The target was the bacterial mannose-specific PTS system EIIAB component.

Target sequence: MANIVLCRIDSRLIHGQVVTKWVGQSQANRIAVVSDELDADPFMKNIYLMAAPPNIKVDCYSNQSFAASWKENQLGDGNVLVLFPSLAAIQQAVQQGFDVTTIQVGGLGGGPNRKAVFQNITLDEKDVGILNDLKSRGIQVFFQTIPEDKPQSLDDILKKF

Starting nanobody, numbered sequentially along the chain: EVQLVESGGGLVQPGGSLRLSCAASGFILRIYEASWVRQAPGKGLEWIGEILLLGKIYYNPSLKSLVTISRDNSKNTLYLQMNSLRAEDTATYYCTATLDIQFGGDEDIEYWGQGTTVTVSS

None of these binders was made or assayed, and all structures and binding effects were computed rather than measured.

The E33R/Y58H substitutions seemed to do nothing to predicted binding relative to the starting design. In CDR1, E33 had formed a salt bridge with target R12, whereas the arginine stayed against that residue and brought like charges together. In CDR2, histidine kept the tyrosine's contacts with target S11 and G109 but lost G110 and the hydrogen bond to S11. New contacts from binder I31 to target M44 and from binder I101 to target I47 may have compensated. The starting design remained the incumbent.

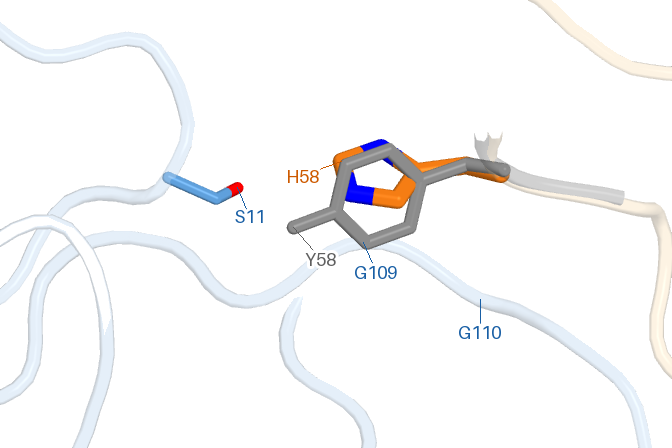
Y58H beside target S11, G109 and G110, with the old side chain in gray, the new one in orange and target residues in blue. Throughout, dashed lines are the polar contacts of just the one model drawn; a bond that most other predictions lack is treated as absent in the text.

With L54N/F103L, predicted binding deteriorated. L54 in CDR2 had rested against the helical target residues L38 and M44, and F103 in CDR3 against target I47 and A51. The variant could not be placed reliably on the target, so its contacts were unknown. A polar amide plausibly suited the hydrophobic surface less well than leucine, although its effect could not be separated from that of F103L.

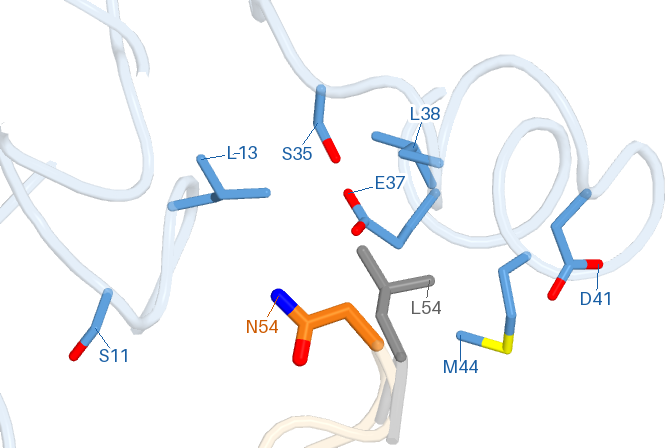
L54N near target L38, D41 and M44, with the variant laid onto the incumbent's pose.

Swapping in Y58P/F103H was predicted to leave the nanobody a weaker binder, and no dependable model of the complex emerged. Proline removed the side chain that had hydrogen-bonded to target S11 and lain along G109 and G110, and it may have distorted the backbone with which neighbouring binder Y59 held that glycine-rich loop. Histidine, meanwhile, put a more polar ring at a position that had faced target I47 and A51.

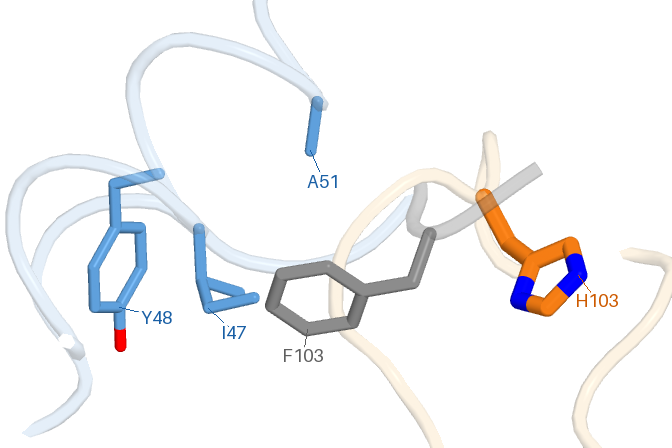
F103H near target I47, Y48 and A51, with the variant laid onto the incumbent's pose.

The modelled interface after L52E/Y58Q was less stable than the incumbent's. Within CDR2, L52 had leaned on target R12, and Y58 had covered target S11, G109 and G110. Glutamate could in principle pair with the arginine, but the variant's placement was too uncertain to show such a bond. Exchanging a leucine and an aromatic ring for flexible polar side chains may have sacrificed close packing.

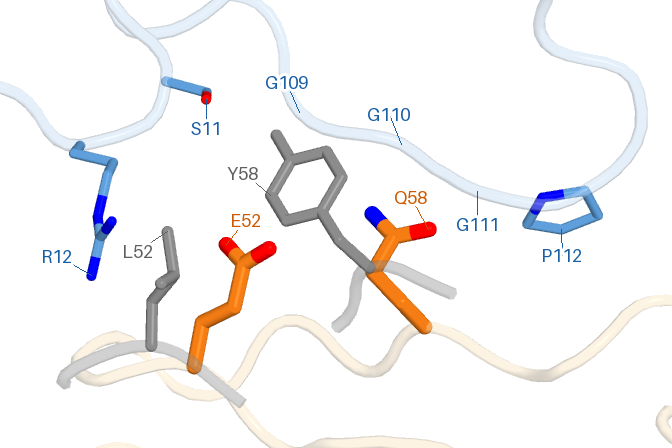
L52E/Y58Q with target S11, R12 and the loop from G109 to P112.

Binding was computed for L53P/F103I, and the pair helped. Proline in CDR2 retained the leucine's contact with target M44 but not Y48, while isoleucine in CDR3 lost target I47 and only grazed A51. Binder D100 and Q102 also lost packing against target H15, and Q102 its hydrogen bond to the target I14 backbone. These losses did not explain the gain, although proline may have steadied CDR2 in a suitable shape. The variant became the incumbent, and both substitutions were carried forward.

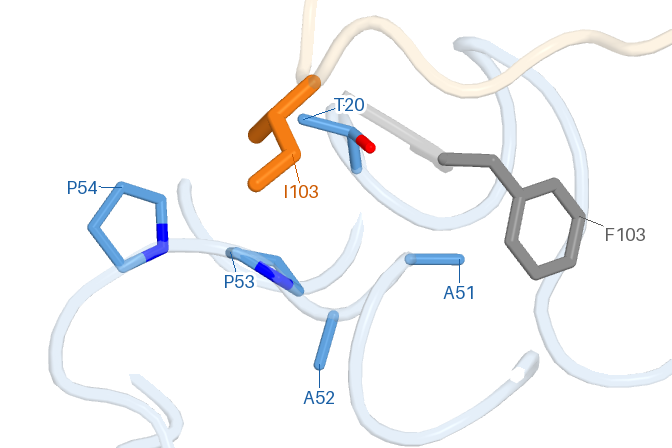
F103I near target T20, A51, A52 and P53, with the previous binder laid onto the new pose.

The Y58H/I103E substitutions appeared to hurt predicted binding, and left the binding mode unresolved. Y58 had lain against target S11, G109 and G110, and I103 had made marginal contact with target A51. Because Y58H had been tolerated alongside E33R, a charge introduced near the nonpolar alanine was the likelier liability, though neither substitution was examined alone.

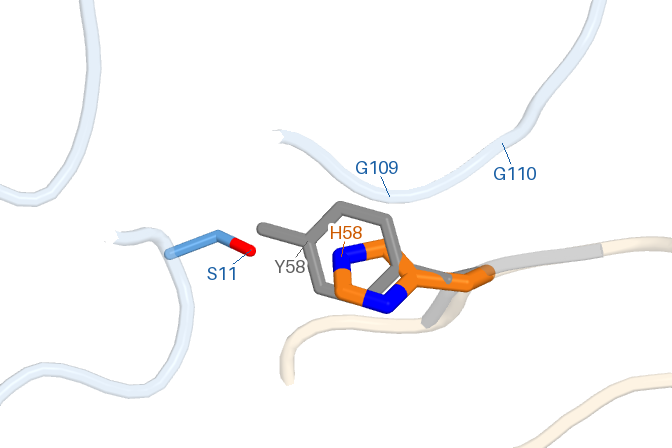
Y58H with target S11, G109 and G110.

Relative to the incumbent, predicted binding deteriorated sharply with E50S/L54F. In CDR2, E50 had formed a salt bridge with target R12, and L54 had fitted among target L38, D41 and M44. No trustworthy arrangement was obtained for the variant. Serine could not supply the lost charge, and phenylalanine, though hydrophobic, may have been too bulky for the space that leucine had occupied.

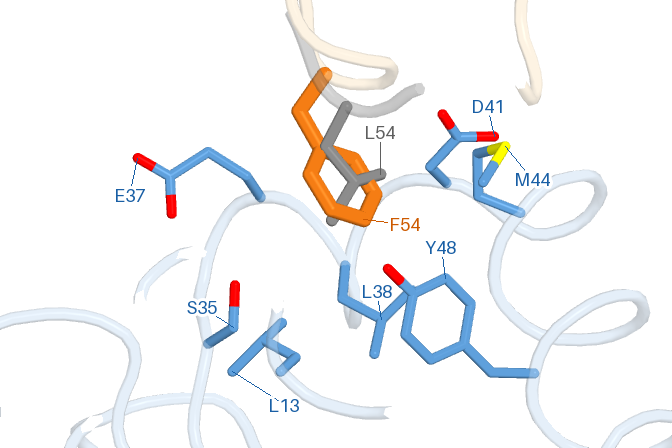
L54F among target L13, L38, D41, M44 and Y48.

Introducing I31L/E33Y into CDR1 gave a far weaker predicted binder, for which contacts could not be assigned. I31 had touched target F43, and E33 had paired with target R12. Loss of that salt bridge seemed an insufficient explanation, since the variant containing E33R had held level. A rigid aromatic ring beside R12, the altered branching of the side chain facing F43, or both could have disturbed the fit.

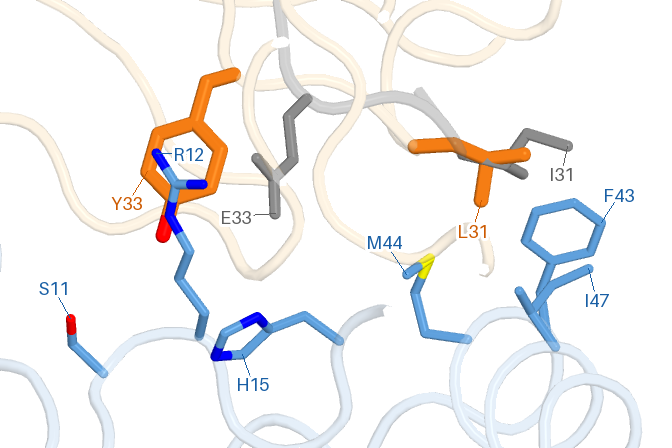
I31L/E33Y with target R12, H15, F43, M44 and I47.

After L54E/I103H, the interface was predicted to be much less stable, and the nanobody found no well-defined position. The glutamate replaced a leucine that had contacted target L38, M44 and the acidic D41, so it risked both burial of a charge and repulsion. Histidine added polarity where I103 had brushed target A51, and may have shared responsibility.

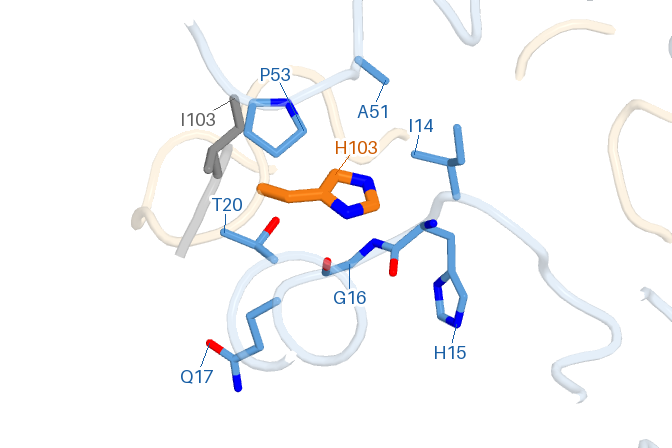
I103H near target I14, T20, A51 and P53, with the variant laid onto the incumbent's pose.

When binding was computed for E50V/L52V, the pair proved harmful. Both CDR2 residues had engaged target R12, E50 through its charge and L52 through packing. The variant's geometry remained uncertain, but valine could not form a salt bridge at position 50 and had a shorter reach than leucine at position 52, which suggested a looser hold on the arginine.

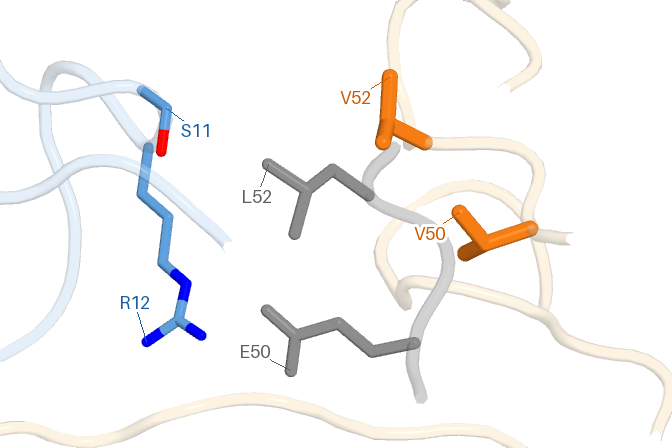
E50V/L52V beside target S11 and R12.

The E50D/D108P substitutions seemed to help predicted binding greatly. Aspartate preserved the salt bridge to target R12 with a shorter, less flexible side chain. In CDR3, D108 had made no consistent contact, whereas proline settled against the helical target residue Q17. Binder D100 also gained packing against Q17, binder I101 against target I47, and binder L54 against target E37. Proline may have organised CDR3 while aspartate allowed a closer approach, but their contributions were not separable. This variant became the incumbent.

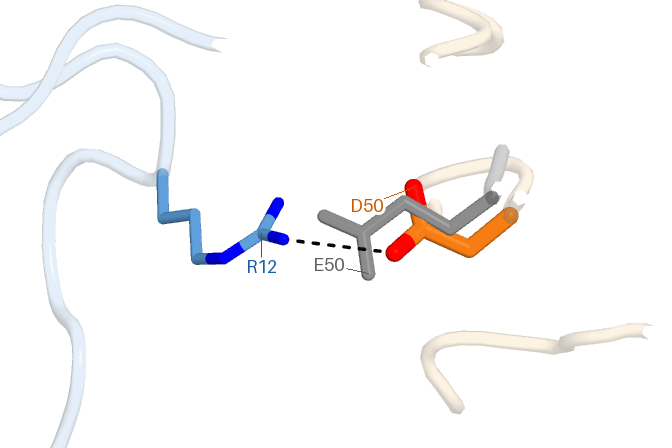
E50D beside target R12.

Against this new incumbent, predicted binding fell steeply with D100Q/G104S. D100 in CDR3 had nestled along target H15, G16 and Q17, hydrogen-bonding to each, but glutamine retained only the backbone bond to G16. Serine lost the hydrogen bond that the G104 backbone had made to target T20. Gains elsewhere, including binder I101 against target Y48, did not compensate. Close approach to this part of the target may have required a short side chain at 100, the backbone freedom of glycine at 104, or both.

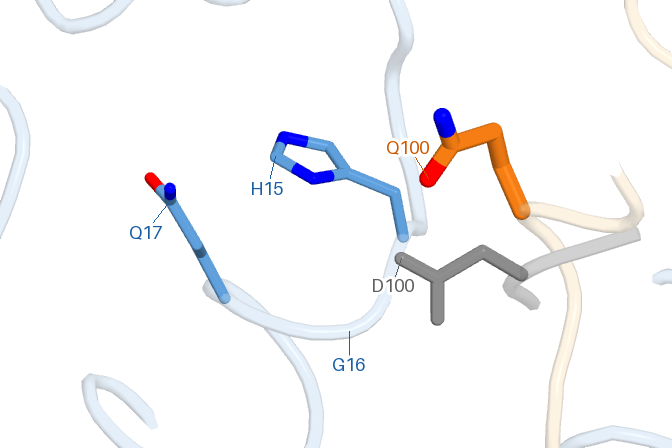
D100Q with target H15, G16 and Q17.

Swapping Q102V/D106G into CDR3 left an about equally good binder in the predictions. Q102 had rested on target A51, whereas valine lightly touched target G16, T20 and A51, and binder I101 gained contact with target Y48. Position 106 kept its hydrogen bond to target Q17, as was reasonable for a bond made through the backbone. Neither original side chain appeared essential, but the incumbent was retained.

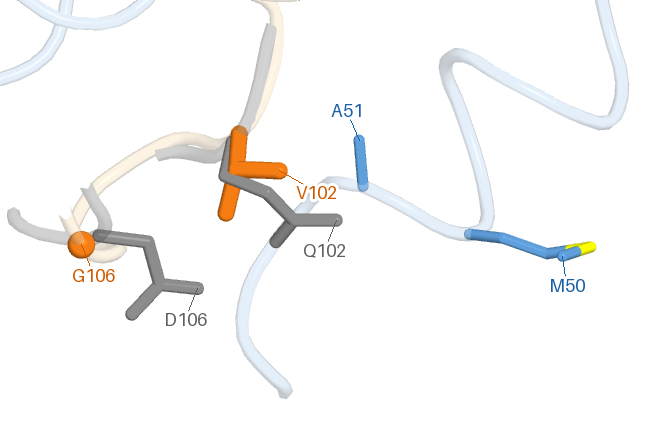
Q102V/D106G with target M50 and A51.

The modelled interface after I28L/I101E was far less stable. In CDR1, leucine turned a glancing contact with target F43 into a fuller one. In CDR3, however, I101 had lain against target I47 and A51, and glutamate made no lasting contact, while adjacent binder D100 lost its packing and backbone hydrogen bond with target G16. This pattern pointed to a carboxylate being unwelcome on the hydrophobic helix face, although I101E was not isolated.

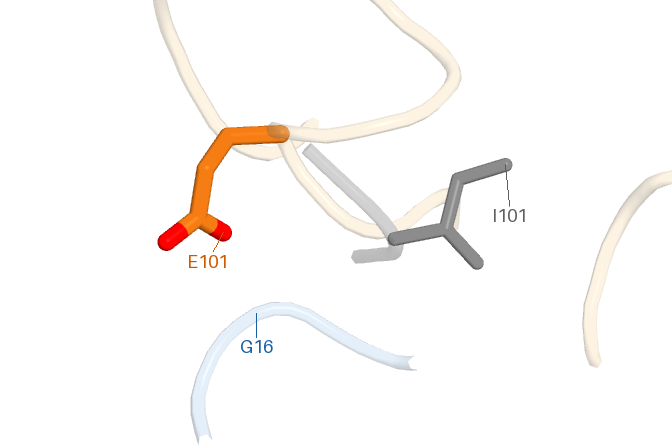
I101E near target G16, with the incumbent laid onto the variant's pose.

Binding was next computed for R30L/D100N, which hurt it severely and yielded no credible bound structure. R30 in CDR1 had formed a salt bridge with target D41 and lain against F43, and leucine could have replaced only the nonpolar contact. Asparagine preserved the size of D100 but changed its charge and hydrogen-bonding pattern beside target H15, G16 and Q17. Either lost charge, or both, could have mattered.

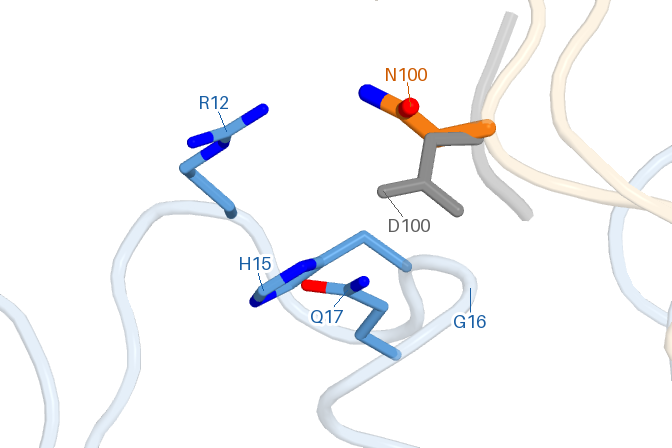
D100N with target R12, H15, G16 and Q17.

The Y58H/D106A substitutions appeared to help predicted binding. In the incumbent, Y58 had touched target S11, G109 and G110 without a hydrogen bond, whereas histidine hydrogen-bonded to S11 and contacted R12 and G109. Alanine in CDR3 kept the backbone bond to target Q17 while shedding an apparently unneeded charge. Since earlier variants containing Y58H had been neutral or worse, any benefit from histidine probably depended on its surroundings, and D106A may have contributed. Both substitutions were kept.

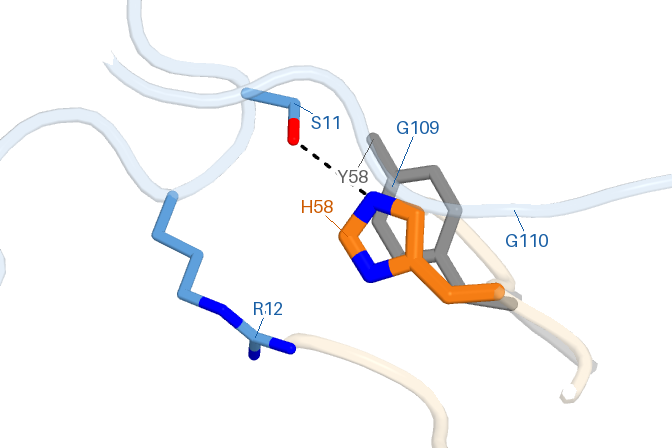
Y58H with target S11, R12, G109 and G110.

This last variant, carrying E50D/L53P/Y58H/F103I/D106A/D108P, was the best overall, with a confidently modelled interface and far better predicted binding than the starting design.

Final sequence: EVQLVESGGGLVQPGGSLRLSCAASGFILRIYEASWVRQAPGKGLEWIGDILPLGKIHYNPSLKSLVTISRDNSKNTLYLQMNSLRAEDTATYYCTATLDIQIGGAEPIEYWGQGTTVTVSS

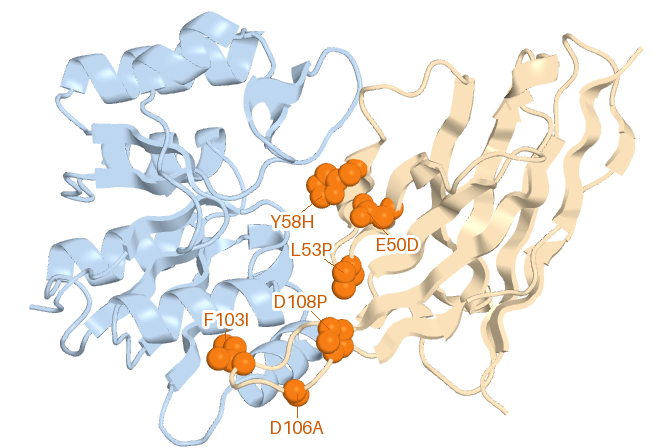
The final complex, with the target in pale blue, the binder in pale orange and the side chains that differ from the start as orange spheres.

Taken together, the predictions favored a binder that surrounded target R12 with acidic and aliphatic side chains, here D50, E33 and L52. Both variants lacking an acid at position 50 fared worse, whereas the charge at 33 seemed less critical. Nearby, binder position 58 accommodated tyrosine or histidine, and the Y59 backbone bonded to target G110. The hydrophobic target surface around L38, F43 and M44 was best met by binder I31, P53 and L54, with binder R30 pairing with target D41.

In CDR3, the predictions favored aspartate at 100 against target H15 to Q17, glycine at 104 beside target T20, and proline at 108 against target Q17. They also favored hydrophobic residues at 101 and 103. In the final model, binder I101 contacted target I14, Y48 and A51, while binder I103 contacted target I14, V19, A52 and P53 and shared a backbone hydrogen bond with A51. Binder positions 102 and 106 appeared more permissive. With the caveat that every substitution was assessed in a pair, the predictions argued against polar or charged residues at 54, 101 and 103, aromatic bulk at 33 and 54, and loss of the charges at 30, 50 and 100.